Designing a nanobody against an AraC family regulator from Sphingobium

The starting design is a nanobody modelled with all three CDR loops against an AraC family transcriptional regulator from Sphingobium, or possibly one domain of it. All structures and binding outcomes here are computed, not measured.

Target: MTDTPTLSEVADKLHIAQRTLIRRLGRLGTTYQEITDRFLFCRAREMLENDQLAIKEIAAAIGFDDPANFGKAFKRWCGMSPGSYRKQRQDMGGTGPALSAETH

Starting nanobody: QVQLQESGGGLVQAGGSLRLSCVASGRIDDSDTSVWFRQAPGKERKFVAAIYRSFTNYAESVKGRFTISRDNAKNTVHLQMNSLKPEDTAVYYCHSYDERTDEDYWGKGTQVTVSS

Structure prediction before any mutation:
Amino acid sequence: MTDTPTLSEVADKLHIAQRTLIRRLGRLGTTYQEITDRFLFCRAREMLENDQLAIKEIAAAIGFDDPANFGKAFKRWCGMSPGSYRKQRQDMGGTGPALSAETH
Amino acid sequence: QVQLQESGGGLVQAGGSLRLSCVASGRIDDSDTSVWFRQAPGKERKFVAAIYRSFTNYAESVKGRFTISRDNAKNTVHLQMNSLKPEDTAVYYCHSYDERTDEDYWGKGTQVTVSS
């Protein structure tokens, strides 16, 4: 997975000024940061479903140099740590009360 | 520094609705993540729903029944709970996470009781 392009790089590829791209995204109710955050979050969630991948490996694969920064970003995106998210999904296959999570 | 206060809990019949509110006394902006957790007696605290800008995330057991929303002008986060079940009985806690400072803030909780 390659790094997410910058706003400037996207604007250049589309042959428009950065301010035009910002304005167009604003009319759609979003920002470039929000789009890239959503892409990275979706990728991280897909990878978290693979129990063979350590959190550190996922962070590196989606472009975070520091696993701690990935953890903070993931918590910002969905309200829980990557580890807690993985554990919650495991509980969805169990027979206990809804959302009773086991700690890894 | 942020202080959080939940309200809107109470006793309701199964199938009913409640709307929880969480008012912040400090400054919160759209870079913060707001979360609802719940804790049933004798159980560990469990994630319910979160909101960050346009991102929402829900526990599977509440999807389609619960809706989280945020009013930044009033520093308030809401949890609309519809089609309530006895399994939803818990103390509901409001939580705020600020990635910039890596700080967590918690409210004192509000009791929700759903009778069958």
């Amino acid at each position: 997975m390659t790094d997410t392009p910058t706003l400037s790089e996207v604007a250049d590829k589309l042959h428009i000024a950065q301010r035009t791209l910002i304005r167009r995204l604003g009319r759609l109710g979003t920002t470039y940061q929000e789009i890239t955050d959503r892409f990275l979050f979706c990728r991280a969630r897909e990878m978290l479903e693979n129990d063979q991948l350590a959190i550190k490996e996922i962070a590196a694969a989606i472009g975070f140099d520091d696993p701690a920064n990935f953890g903070k970003a993931f918590k910002r995106w969905c309200g829980m740590s990557p580890g807690s998210y993985r554990k919650q999904r495991q509980d969805m296959g169990g027979t206990g009360p809804a959302l009773s999570a086991e700690t890894h | 520094q942020v202080q959080l206060q939940e309200s809107g809990g109470g006793l309701v019949q199964a199938g009913g609705s409640l709307r929880l509110s969480c008012v912040a006394s400090g400054r919160i902006d759209d870079s913060d993540t707001s979360v609802w957790f719940r804790q049933a007696p004798g159980k560990e605290r469990k994630f319910v729903a979160a909101i960050y800008r346009s991102f929402t995330n829900y526990a599977e057991s509440v999807k389609g029944r619960f809706t989280i929303s945020r009013d930044n002008a009033k520093n308030t986060v809401h949890l609309q709970m519809n089609s309530l079940k006895p399994e939803d009985t818990a103390v509901y806690y409001c939580h705020s996470y600020d990635e910039r400072t890596d700080e967590d803030y918690w409210g004192k909780g509000t009791q929700v009781t759903v009778s069958s």

Numbering runs sequentially along each chain, without an antibody scheme. CDR1 and CDR3 meet the target's basic helical residues K72, K75 and R76, while CDR2 reaches its E34, R38 and W77. Each mutant is compared with the best design so far, the incumbent. Mutations are always in the nanobody, and the residues it touches are the target's.

What happens with F55Q, A59M and D104E, given that F55 lies against the target's D37, R38, F41 and W77, A59 touches L99, and D104 forms a salt bridge with K75? Predicted affinity decreases sharply, and no reliable pose emerges. Polar glutamine may be a poor substitute for a ring on this partly aromatic patch, though the other mutations could share the blame.

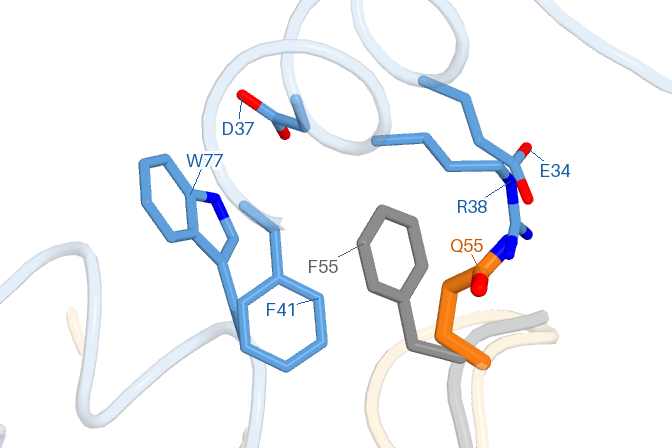
F55Q on the incumbent's pose near target E34, D37, R38, F41 and W77, with the old side chain gray, the new one orange and target residues blue. Throughout, dashed lines are the polar contacts of just the one model drawn; only those that persist from model to model count as bonds in the text.

How do T33H, Y52E and E99D fare, when T33 hydrogen-bonds to the backbone of the target's R76, Y52 touches R76 and W77, and E99 pairs with R76's charge? The mutant is far less likely to bind, by the model, and has no dependable placement. Acids might seem to suit arginine, but disturbing several of its neighbours together probably costs too much fit.

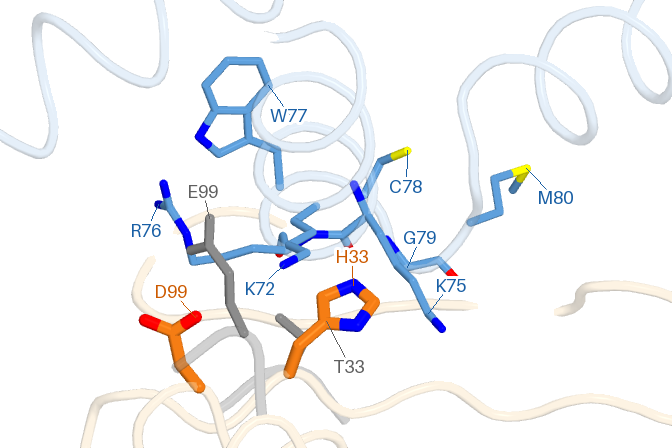
E99D and T33H on the incumbent's pose, near target K72, K75, R76 and W77.

A50 grazes the target's C78 and G79, S54 hydrogen-bonds to E34 and R38, and D104 pairs with K75. What follows from A50L, S54F and D104S? They are predicted to destabilize the complex severely, leaving its geometry uncertain. The larger side chains may crowd CDR2, while serine removes a charge that complements lysine.

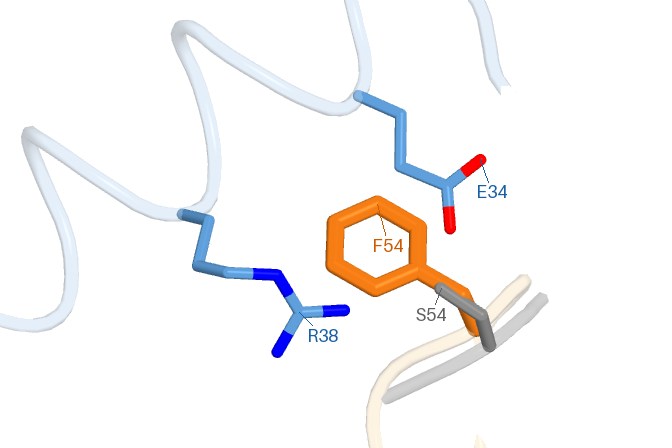
S54F on the incumbent's pose, beside target E34 and R38.

What about S31G, T33I and Y97K, where S31 only brushes the target's R76, T33 bonds to its backbone, and Y97 rests on K75 and R76? This set is predicted to diminish binding greatly, with no convincing pose. Isoleucine lacks threonine's hydroxyl, and lysine brings positive charge to a positive surface. Either could be responsible.

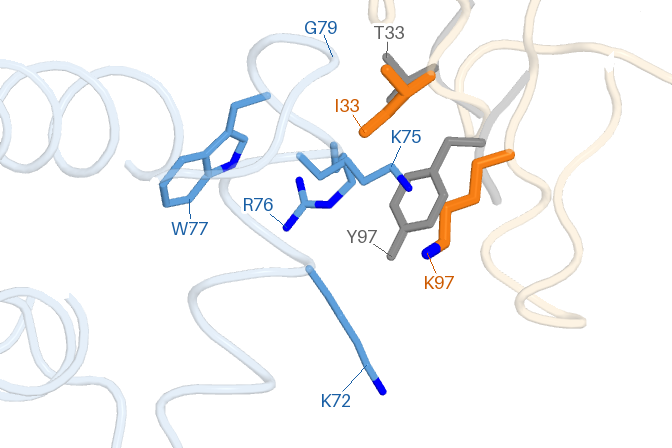
T33I and Y97K on the incumbent's pose, near target K72, K75, R76 and G79.

Suppose S31G comes with F55L and A59W, changing the light touch on the target's R76, the ring beside F41 and W77, and the small contact with L99. Which way does it go? Predicted affinity increases, and this mutant becomes the incumbent.

The pose shifts. G31 has no lasting contact and L55 keeps only W77, but W59 spreads across the target's Y85, Q88, R89, M92, A98 and L99. The nanobody's framework joins in, its E44 pairing with target K87 and its K46 with D91. Tryptophan's broad face is the likeliest source of the gain, although it is not tested alone.

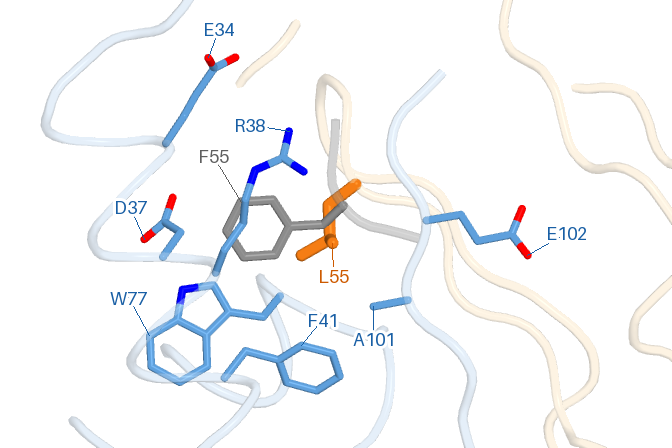
F55L among target E34, D37, R38, F41 and W77.

Now L55 touches the target's W77, N57 bonds to the W77 backbone beside F41 and C78, and Y97 covers K75 and R76. What do L55G, N57S and Y97R do? The model finds binding much less likely and cannot settle on a pose. Shrinking the CDR2 side chains probably leaves gaps, and arginine faces like charges.

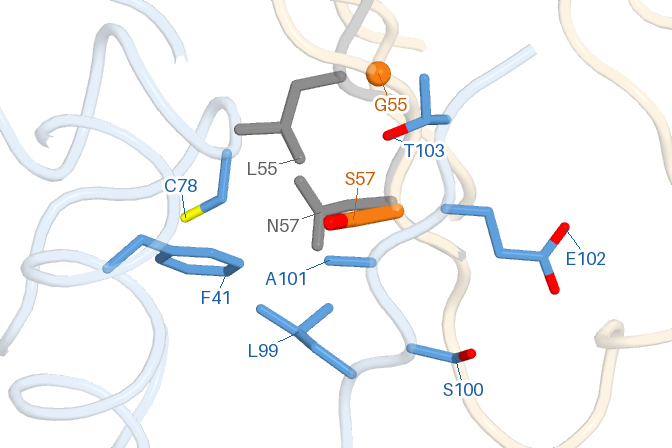
N57S and L55G on the incumbent's pose, near target F41, C78 and A101.

How does the pair N57T and Y97D compare, altering the same contacts with the target's W77 backbone and with K75 and R76? Predicted affinity decreases steeply, without a trustworthy pose. Threonine may not reach where asparagine's amide does. An acid at 97 does not rescue the mutant, hinting that tyrosine's shape matters more than charge.

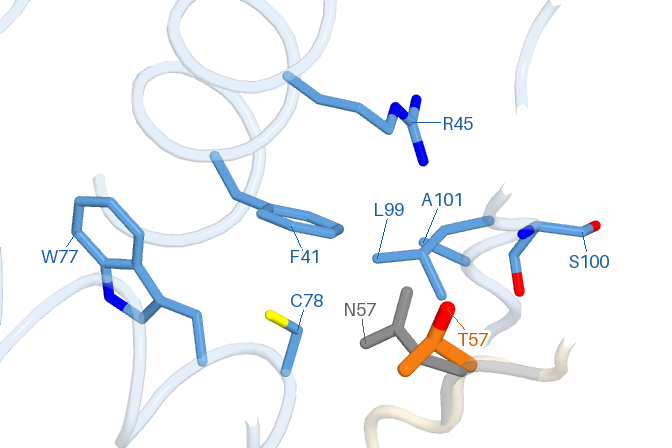
N57T on the incumbent's pose, near target F41, R45, W77 and C78.

Y52 hydrogen-bonds to the target's R76 and leans on W77, Y97 lies over K75 and R76, and D104 pairs with K75. What is the effect of Y52E, Y97L and D104S? A large loss of binding is predicted, and the placement is unresolved. Both rings beside R76 are gone, and aromatic faces often suit arginine's flat charged group.

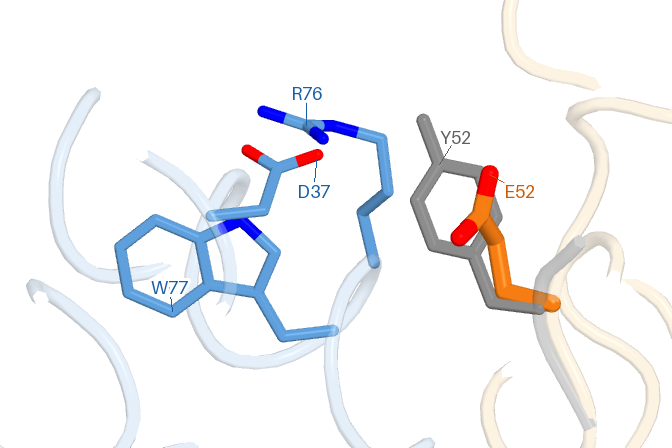
Y52E on the incumbent's pose, near target D37, R76 and W77.

Where do S54M, Y58D and H95K lead, if S54 hydrogen-bonds to the target's R38, Y58 pairs backbone to backbone with S100, and H95 just reaches K75? They are predicted to destabilize the complex. In a shifted pose, M54 touches E34, while K95 bonds to the G79 backbone but sits near K75's like charge. The nanobody's T56 and D58 lack the earlier backbone bonds to target E102 and S100, so repulsion and weakened strand pairing are both plausible causes.

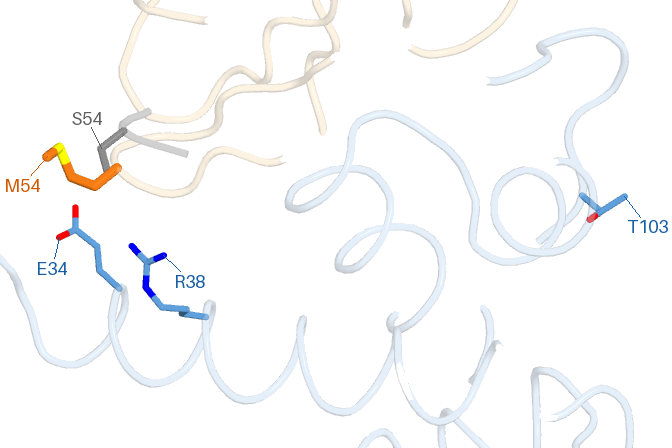
S54M beside target E34, R38 and T103.

What comes of L55F with E99A, when L55 touches only the target's W77 and E99 contacts K72 and forms a salt bridge with R76? The pair is predicted to boost binding, and both mutations are carried forward.

F55 again covers the target's D37, R38, F41 and W77. A99 still touches R76, and the nanobody's G31 gains a backbone bond to it, although Y52 loses its hydrogen bond and the nanobody's R100 comes near that positive charge. The restored ring probably outweighs these costs, and the salt bridge appears dispensable.

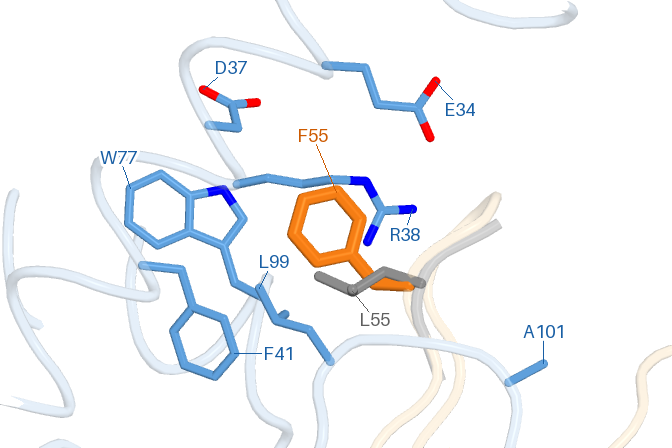
L55F among target E34, D37, R38, F41 and W77.

With Y52 on the target's R76 and W77, and F55 spanning D37, R38, F41 and W77, how do Y52G and F55A perform? Predicted affinity decreases drastically, and no clear pose remains. Removing both rings presumably strips away much of the packing around W77.

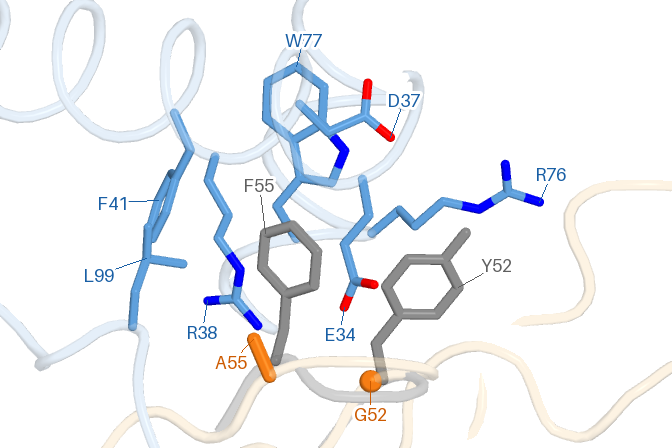
F55A and Y52G on the incumbent's pose, near target R38, F41, R76 and W77.

W59 lies against the target's Y85, Q88, R89 and M92, and Y97 against K75 and R76. What if they change through W59R and Y97K? The mutant is much less likely to bind, by the model, which offers no firm placement. Each mutation trades a ring for a positive charge beside basic target residues, probably combining lost packing with repulsion.

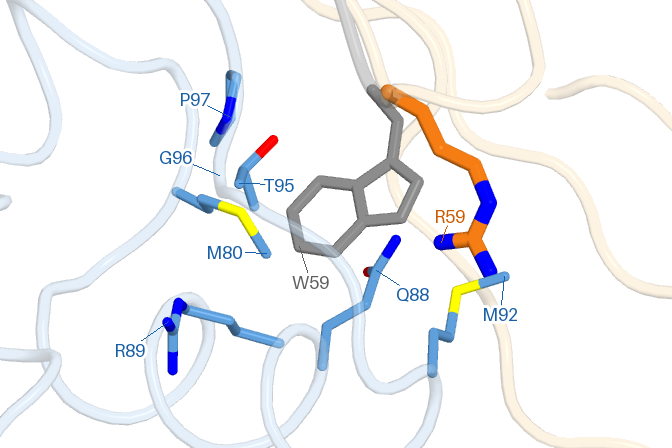
W59R on the incumbent's pose, near target M80, Q88, R89 and M92.

And N57R with D102P, where N57 bonds to the backbone of the target's W77 and C78, and D102 touches K72? These are predicted to destabilize the complex greatly, leaving the pose in doubt. Arginine may be too long for asparagine's niche, while proline could distort CDR3.

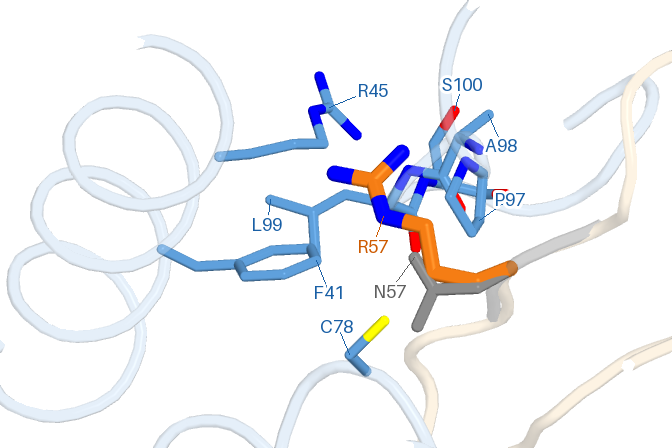
N57R on the incumbent's pose, near target F41, R45 and C78.

What results when N57R, which alters those same backbone contacts, joins V35R and S54T, with V35 resting on the target's G79 and S54 bonding to E34 and R38? Predicted binding diminishes markedly, again without a credible pose. Threonine keeps a hydroxyl, so the bulky arginines are the more natural suspects, though no mutation is isolated.

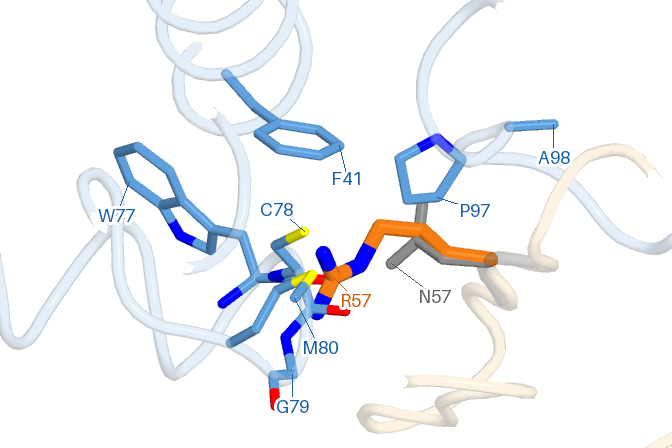
N57R on the incumbent's pose, near target F41, W77, C78 and G79.

Consider V35I, R53K and S54V. V35 sits on the target's G79, R53 has no persistent contact, and S54 bonds to E34 and R38. What does the model make of them? Predicted affinity increases, making this mutant the incumbent.

The nanobody's I35 stays on G79, K53 forms a salt bridge with target E34, and V54 touches G29. F55 now reaches the target's E34 and I35, and Y52 regains its hydrogen bond to R76. Lysine may take over serine's role at E34, freeing position 54 for nonpolar packing, but the credit belongs to the set.

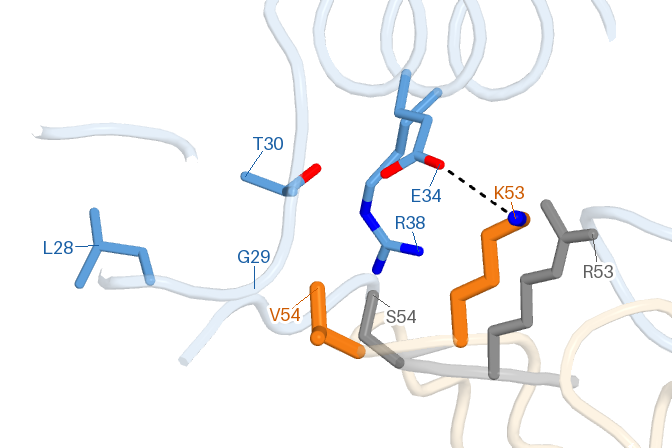
S54V and R53K near target L28, G29, T30, E34 and R38.

Y52 meets the target's R76 and W77, and N57 now hydrogen-bonds to R45 and the W77 backbone. How do Y52D and N57H affect the complex? They are predicted to destabilize it heavily, and no pose is well supported. Aspartate likely cannot replace tyrosine's broad surface, and histidine may not reproduce the amide's bonding geometry.

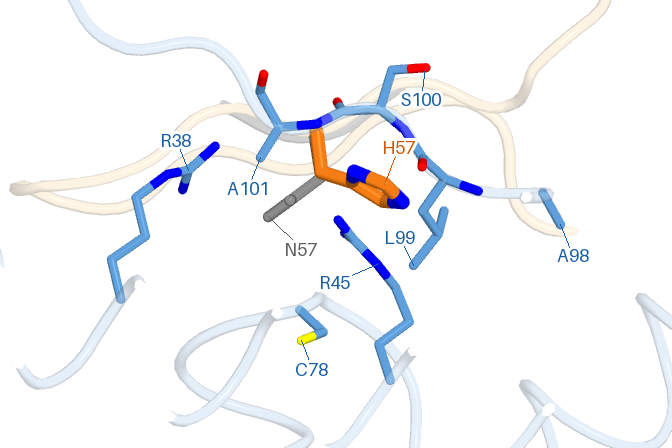
N57H on the incumbent's pose, near target R38, R45 and C78.

What of T33N and Y52R, given that T33 bonds to the backbone of the target's R76 and Y52 to its side chain? Predicted affinity decreases a great deal. N33 bonds to the backbone of K75 and R76, but R52 brings like charge beside R76, and both it and F55 are now off W77. The added hydrogen bonding apparently cannot offset repulsion and lost aromatic packing.

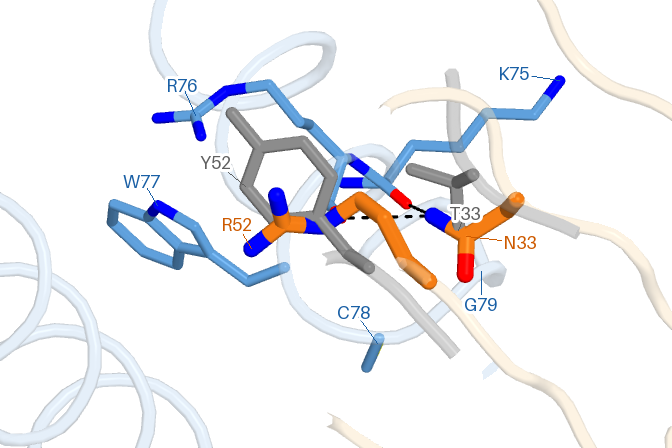
T33N and Y52R near target K75, R76, W77 and G79.

G31 bonds through its backbone to the target's R76, Y52 covers R76 and W77, and F55 touches E34, I35, R38, W77 and T103. What do G31S, Y52G and F55M bring? Binding becomes far less likely, by the model. S31 has no stable contact, G52 bonds to H104 instead, and M55 lies on R38, F41 and W77. The nanobody's K53 also loses its salt bridge with E34. The weakened grip on R76 is a likely cause.

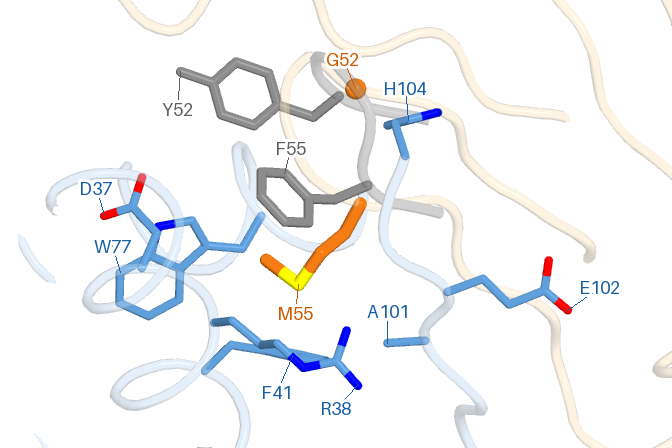
F55M and Y52G near target R38, F41, W77 and H104.

The best design overall is therefore the incumbent carrying S31G, V35I, R53K, S54V, A59W and E99A, with F55 restored. It is predicted to bind far better than the start, and its modelled interface is confident.

Final nanobody: QVQLQESGGGLVQAGGSLRLSCVASGRIDDGDTSIWFRQAPGKERKFVAAIYKVFTNYWESVKGRFTISRDNAKNTVHLQMNSLKPEDTAVYYCHSYDARTDEDYWGKGTQVTVSS

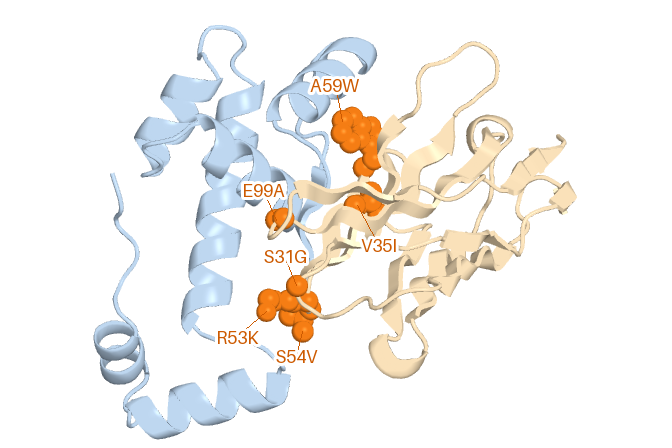
The final complex, with the target pale blue, the nanobody pale orange and side chains that differ from the start as orange spheres.

For this target, the predictions favor aromatic coverage: nanobody Y52 on the target's R76 and W77, F55 on R38 and W77, W59 across Y85, Q88, R89 and M92, and Y97 on K75. They also favor compact polar residues, T33 and N57, for bonding to the target's backbone at R76 and W77. Every mutant replacing T33, Y52, N57 or Y97 fares much worse, though always with other mutations present.

The favored charge pairs are nanobody K53 with target E34, D104 with K75, and framework E44 and K46 with K87 and D91. Modest nonpolar side chains serve at nanobody positions 35, 54 and 99, and the backbone of T56 and Y58 pairs with the target's strand at E102 and S100. The predictions argue against adding positive charge near the target's K75 and R76, crowding nanobody positions 54 and 57, and exchanging interface rings for small or charged side chains.